Fitting a nanobody to a bacterial response regulatory domain

This site poses a problem of mixed chemistry: a binder must cover leucine and alanine side chains on a largely helical surface while accommodating the charged glutamates and arginines among them. The target is a bacterial response regulatory domain-containing protein, and the binder is a 119-residue nanobody.

Target sequence: MRRKKVLLVDDSHTVLMLHQMMMVERGYETLIARDGLEALARVEVEAPDLVVLDIHMPHLDGLQTCRALRERESTRHTPIILCSTRMEPASVQAGFDSGCTDYLTKPFAGSELAALLNRYLGSERGTRGD

Starting nanobody: EVQLVESGGGLVKPGGSLRLSCAASGFTFSRNIMFWFRQAPGKEREFVSAIYVSGSTFYADSVKGRFTISRDNAKNSLYLQMNSLRAEDTAVYYCVTLVFRGDDSDLYWGQGTLVTVSS

Computed backbone of the complex, before any changes:
């Protein structure tokens, strides 16, 4: 059984490492990207099953990155969860206008992220071992 | 060694057109996403356009409909056709790519080519 592959996109090394640990512990394979440009380049090489995407990043922010992913056929329907400290309705609406699947307000627990992954990737069977 | 060399900048009147080129070497051009960025005087570098390995394109809202990004993989070249130019398009334009090394990547910028839109 193939593990689901999650692309984690955030300009904070600490946040990336934390989220990677949370996801690996739960049986996901992870890819990382440190900004929107790296995210777009990464999906050209390796197709993720879901993207977790921070909004505030240098060079290409998360809203622009989400729009760019939706304009690429192979990622047009890939679940994208935007992450932000902003919870105002206008900020959340901007996220959905960019084409995201869901919006997760920081800070969040690893269990909250895992619940969203289960929702959009379907039931995650135990995949311990091969 | 990765090298990106832009050319084609210059002085042009508002409403005019200009075509930028970028000669690339030191990496497998056909397997890499390519970008254009620009930096206006006193401003930060901003995204202009991207072209994917597949040939699909993406544009910043400010240039959509006026600029066209393209690539020629046989010539290792990236292009930006700029039409209906405006004063606010005045900037140094940069050719940009990422090259992966396992899980890490390096971001490469060209030297830039100046575009001035003035009466």
């Amino acid at each position: 059984m193939r593990r689901k592959k999650v692309l984690l996109v955030d300009d904070s090394h600490t946040v990336l490492m934390l989220h990677q640990m949370m996801m690996v512990e739960r049986g996901y394979e992870t890819l990382i990207a440190r900004d929107g440009l790296e995210a777009l380049a990464r999906v050209e090489v390796e197709a993720p099953d879901l993207v977790v995407l921070d909004i505030h990043m240098p060079h290409l922010d998360g809203l622009q990155t989400c729009r760019a992913l939706r304009e690429r056929e192979s990622t047009r329907h890939t679940p994208i969860i935007l992450c932000s400290t902003r919870m105002e309705p206008a900020s959340v609406q901007a996220g959905f206008d960019s084409g995201c699947t869901d919006y997760l307000t920081k800070p969040f627990a690893g269990s909250e992220l895992a619940a969203l992954l289960n929702r959009y990737l379907g039931s995650e069977r135990g995949t311990r071992g091969d | 060694e990765v090298q990106l060399v832009e050319s084609g900048g210059g002085l042009v009147k508002p409403g005019g057109s200009l075509r930028l080129s970028c000669a690339a070497s030191g990496f497998t051009f056909s397997r890499n996403i390519m970008f254009w960025f620009r930096q206006a005087p006193g401003k930060e570098r901003e995204f202009v356009s991207a072209i994917y390995v597949s040939g699909s394109t993406f544009y910043a809202d400010s240039v959509k409909g006026r600029f066209t990004i393209s690539r020629d993989n046989a010539k290792n070249s990236l292009y930006l056709q700029m039409n209906s130019l405006r004063a606010e398009d005045t900037a140094v334009y940069y050719c940009v790519t990422l090259v992966f090394r396992g899980d890490d990547s390096d971001l490469y910028w060209g030297q830039g080519t100046l575009v001035t839109v003035s009466s």

All structures and effects on binding are computed estimates, untested by experiment. Numbering is sequential along each chain, with no antibody scheme. Each mutant is made from the incumbent, the best design so far.

1. If the incumbent acquires L107F in CDR3, which way does binding move? Result: Sharply downward, by prediction. Leu107 rests against target Leu37 and His59, whereas the mutant has no reliable modeled placement. Phenylalanine is also hydrophobic, so its size or shape may be at fault.

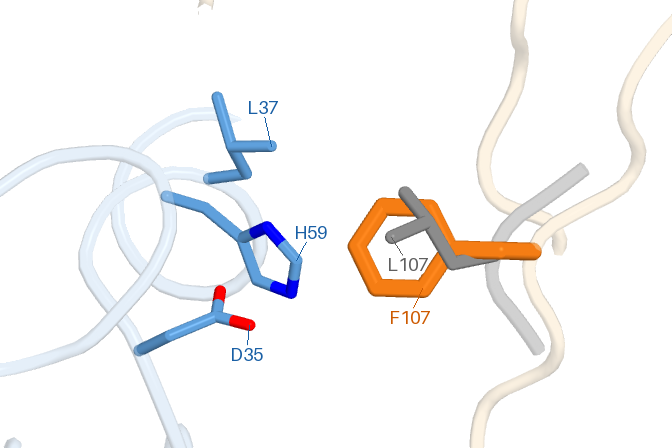
L107F, with the old side chain gray, the new one orange, and target Asp35, Leu37 and His59 blue. Only one of the repeated predictions is pictured each time, with dashes for its possible hydrogen bonds; the description keeps to bonds found in a majority of the models.

2. Where does the L107N mutant land relative to the incumbent? Result: Far below it in predicted binding. Again no dependable complex emerges. A polar amide probably cannot replace leucine against target Leu37 and His59, suggesting that both shape and hydrophobicity matter here.

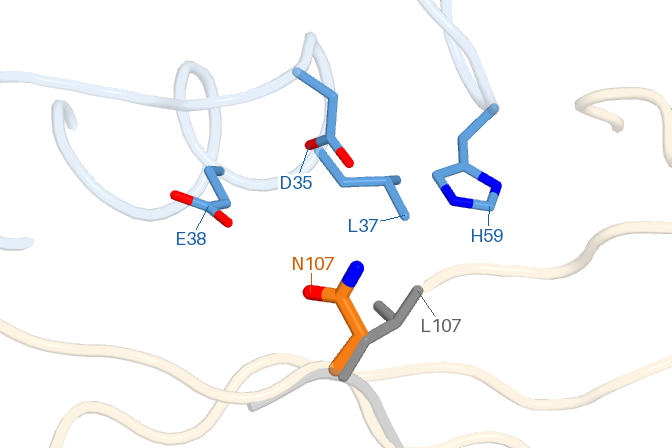
L107N beside target Asp35, Leu37, Glu38 and His59.

3. Does V53T in CDR2 damage binding? Result: It does not; predicted binding is about the same, and the incumbent stays. Threonine, shaped like valine, keeps the packing and backbone hydrogen bond to target Glu44. It adds another hydrogen bond there, and binder Phe58 reaches target Gln64, without evident benefit.

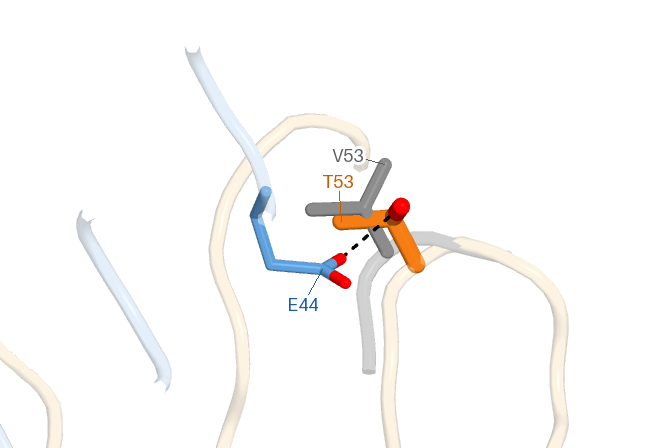
V53T beside target Glu44.

4. Does G102L in CDR3 undermine what the incumbent does well? Result: Yes, predicted binding falls steeply. Gly102 only grazes target Arg42, yet the mutant cannot be placed with confidence. The loop may need a backbone shape that glycine adopts more easily.

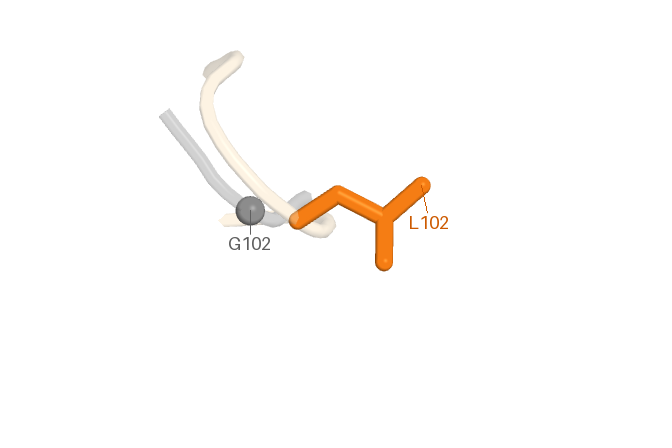
G102L, with no target residue near enough to draw.

5. Does V53H raise, lower or preserve binding? Result: It is predicted to lower it. Val53 lies against target Glu44, but the histidine mutant's binding arrangement is uncertain. Since threonine is tolerated, a compact branched side chain may fit better than a ring.

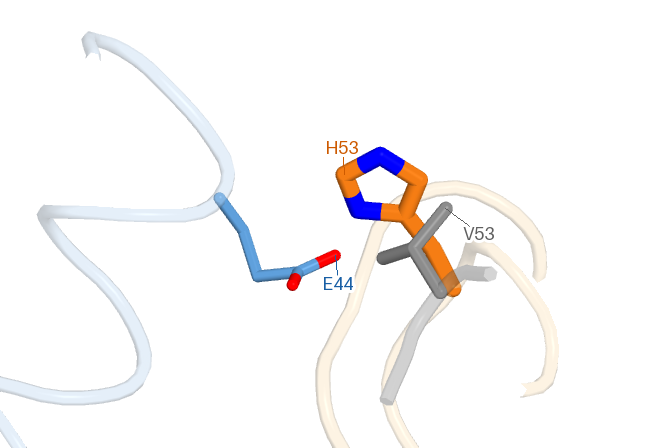
V53H beside target Glu44.

6. After F100I in CDR3, does the nanobody bind more or less avidly? Result: More avidly, by prediction, and this mutant becomes the incumbent. Phe100 touches target Glu38, Ala41, Arg42 and Val45, while Ile100 confines itself to Ala41 and Arg42. The narrower contact does not explain the gain, though a smaller aliphatic group may sit more comfortably on this helix.

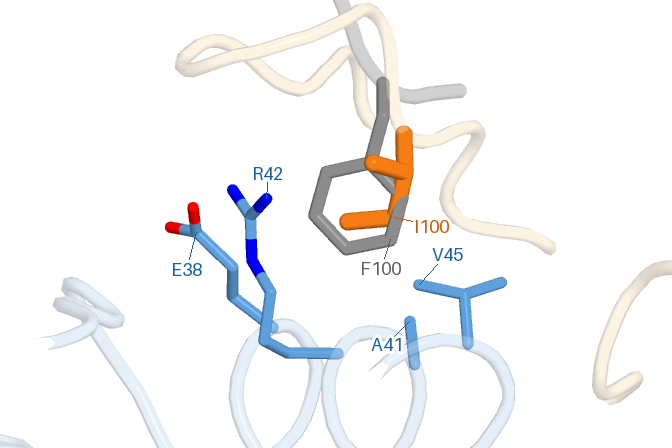
F100I beside target Glu38, Ala41, Arg42 and Val45.

7. Should the incumbent take on S105A in CDR3, which way does binding go? Result: Downward, in the model. Alanine still touches target Glu38 but lacks serine's hydrogen bond to it. The hydroxyl probably helps by giving that carboxylate a polar partner.

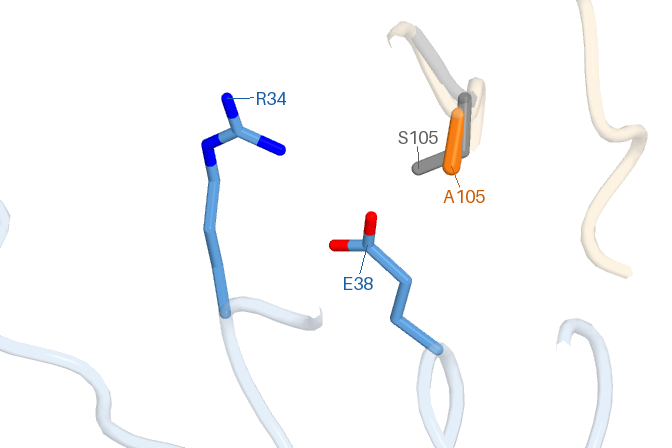
S105A beside target Arg34 and Glu38.

8. Where does Y52Q in CDR2 stand against the incumbent? Result: Far below it in computed binding. Glutamine still meets target Glu44 and Arg72 but loses tyrosine's hydrogen bond to the Ala68 backbone, while binder Phe58 gains target Gln64. Either the missing bond or the missing ring could be responsible; this replacement cannot separate them.

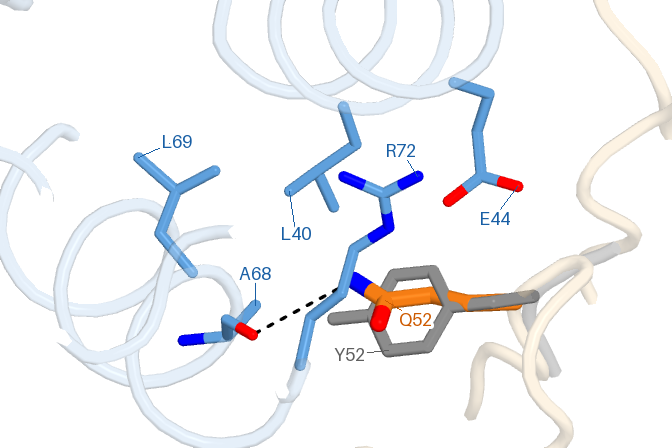
Y52Q among target Leu40, Glu44, Ala68, Leu69 and Arg72.

9. Is I33N in CDR1 harmful to binding? Result: It is; predicted binding suffers greatly. Ile33 covers target Leu40 and Ala41, and the mutant finds no convincing position on the target. This nonpolar patch likely offers an amide little in return for the water it must shed.

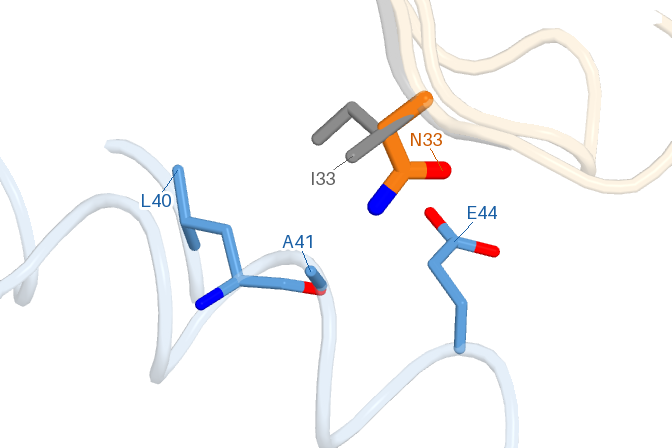
I33N, laid onto the earlier design's pose, beside target Leu40, Ala41 and Glu44.

10. Does G102M erode the incumbent's strengths? Result: Yes, severely, according to the prediction. In this incumbent the Gly102 backbone hydrogen-bonds to target Arg42; with methionine, the complex is poorly defined. A flexible chain fails as branched leucine does, again suggesting that the loop relies on glycine's small size or backbone freedom.

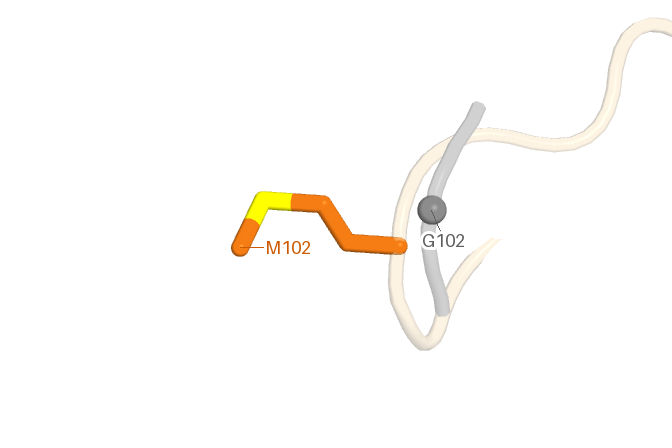
G102M, with no target residue within drawing range.

11. Is binding raised, lowered or preserved by D104I in CDR3? Result: Lowered, as modeled. Asp104 merely brushes target Arg34 and Arg42, and isoleucine brushes only Arg42. Such faint contacts explain little, but a negative charge near these arginines may help at a distance.

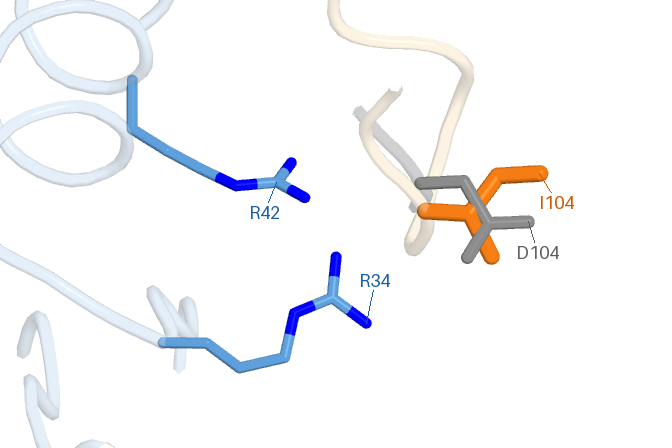
D104I beside target Arg34 and Arg42.

12. With F58G in CDR2, does the nanobody hold on more or less tightly? Result: Less tightly, by prediction. Phe58 lies across target Arg67, Ala68 and Glu71, whereas glycine makes no lasting contact. Binder Tyr52 also loses its hydrogen bond to target Ala68, and binder Leu98 its contact with target Ala41, so the ring may steady the wider interface.

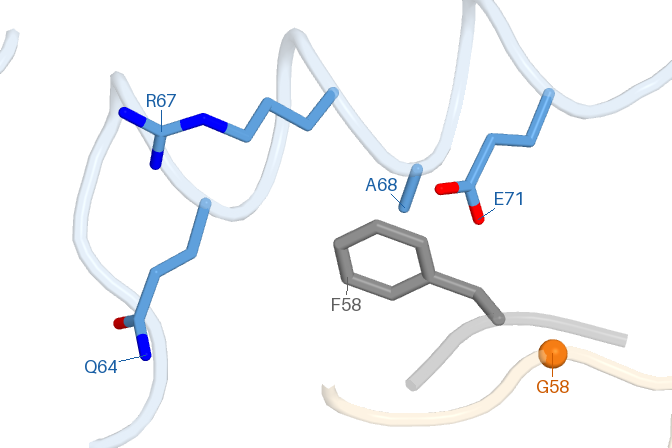
F58G beside target Gln64, Arg67, Ala68 and Glu71.

13. If the incumbent acquires I33L, where does binding move? Result: Probably nowhere; the prediction is about level, and Ile33 stays. Leucine keeps target Leu40 and Ala41 and adds Glu44, while binder Tyr52 and Phe58 gain packing against target Ala68 and Gln64, respectively. Set beside I33N, this suggests that hydrophobicity matters more here than exact branching.

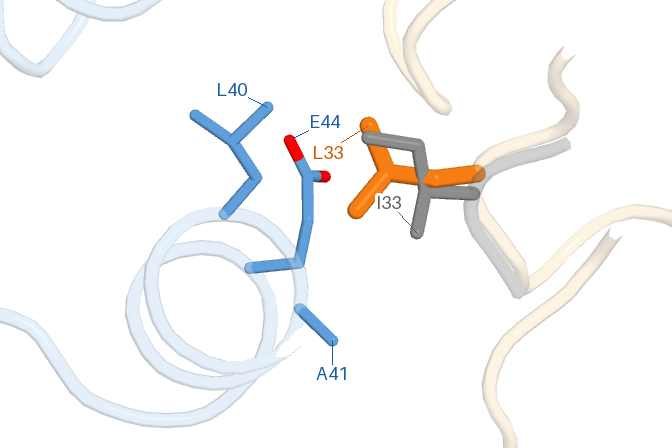
I33L beside target Leu40, Ala41 and Glu44.

14. Where does the Y52F mutant land relative to the incumbent? Result: Far above it in predicted binding, so the replacement is carried forward. Phenylalanine gives up the hydrogen bond to target Ala68, keeps Glu44 and Arg72, and now nestles against Leu40 and Ala68. Binder Phe58 trades target Glu71 for Gln64, and binder Leu107 leaves target His59. Both Y52Q and Y52F lose the bond, so the ring appears to be what counts, and the hydroxyl may cost more to bury than it repays.

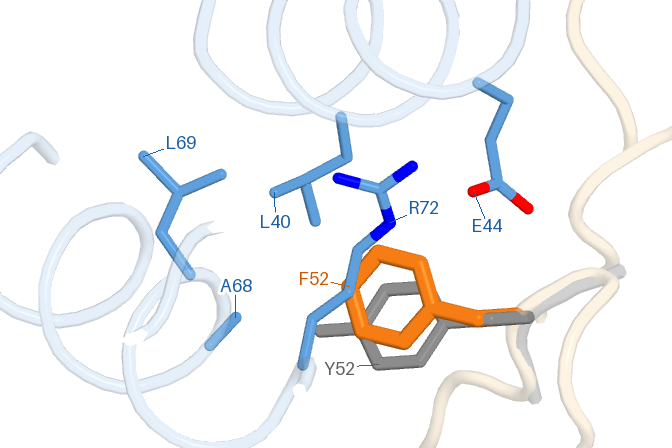
Y52F among target Leu40, Glu44, Ala68, Leu69 and Arg72.

15. Does S56M in CDR2 damage binding? Result: It does; modeled binding drops a long way. Ser56 skims target Glu71, Arg72 and Glu73, and methionine skims Glu71 and Arg76, while binder Phe58 regains target Glu71. These contacts do not account for the loss, although a long nonpolar chain may suit this charged rim poorly.

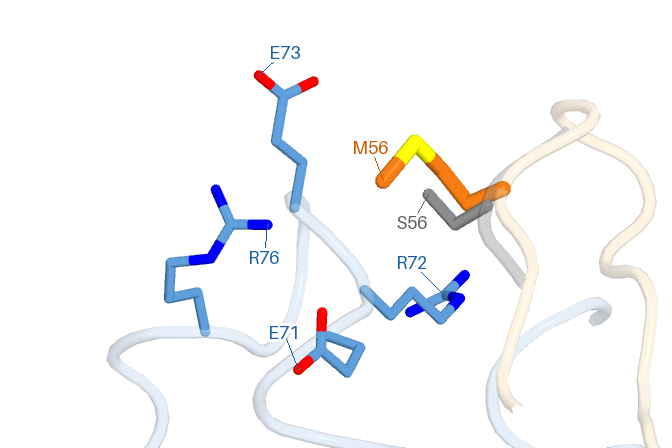
S56M beside target Glu71, Arg72, Glu73 and Arg76.

16. Does L98V in CDR3 undermine what the incumbent does well? Result: No, it is predicted to build on it, and this mutant takes over. Valine keeps leucine's contacts with target Leu37, Glu38 and Ala41, and binder Leu107 returns to target His59. The shorter side chain may let the loop settle more snugly.

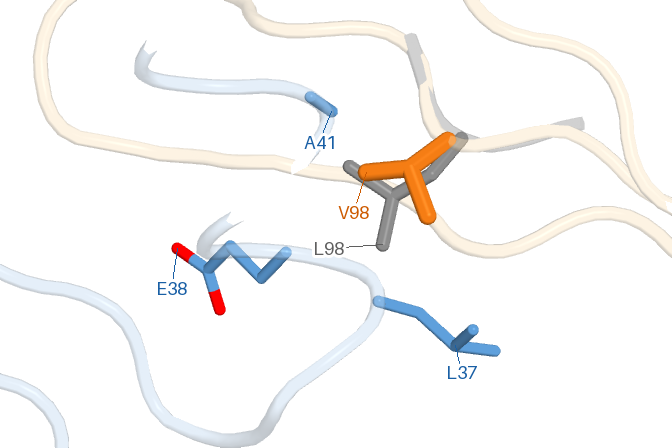
L98V beside target Leu37, Glu38 and Ala41.

The best design overall carries Y52F, L98V and F100I, and is predicted to bind far better than the starting nanobody.

Final sequence: EVQLVESGGGLVKPGGSLRLSCAASGFTFSRNIMFWFRQAPGKEREFVSAIFVSGSTFYADSVKGRFTISRDNAKNSLYLQMNSLRAEDTAVYYCVTVVIRGDDSDLYWGQGTLVTVSS

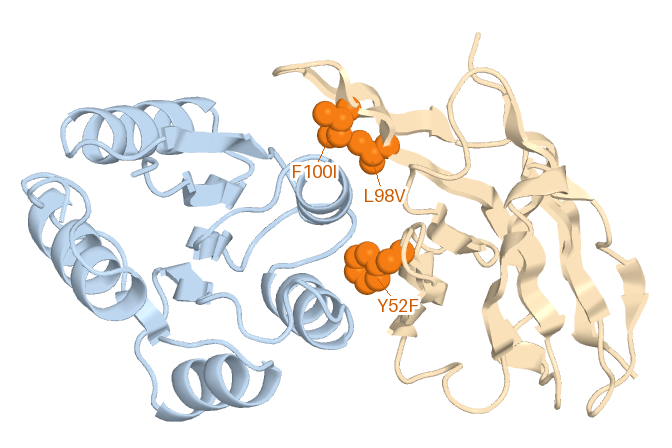
The final complex, with the target pale blue, the binder pale orange and side chains that differ from the start as orange spheres.

The predictions favor a well-fitted hydrophobic face over target Leu37, Leu40, Ala41 and Ala68. On the binder, that means isoleucine or leucine at 33, phenylalanine at 52 and 58, compact Val98 and Ile100, and leucine at 107 beside target His59. Binder Phe35, Phe37 and Phe47 also line the interface, though no mutant tests them.

For the charged surroundings, the predictions favor binder Ser105 bonding to target Arg34 and Glu38, binder Asp104 near the arginines, and valine or threonine at 53 against target Glu44. They also favor binder Gly102, whose backbone joins that of Asp103 in holding target Arg42. They disfavor asparagine at binder positions 33 and 107, histidine at 53, phenylalanine at 107, large side chains at 102, methionine at 56, and removal of the rings at 52 and 58 or the polar groups at 104 and 105.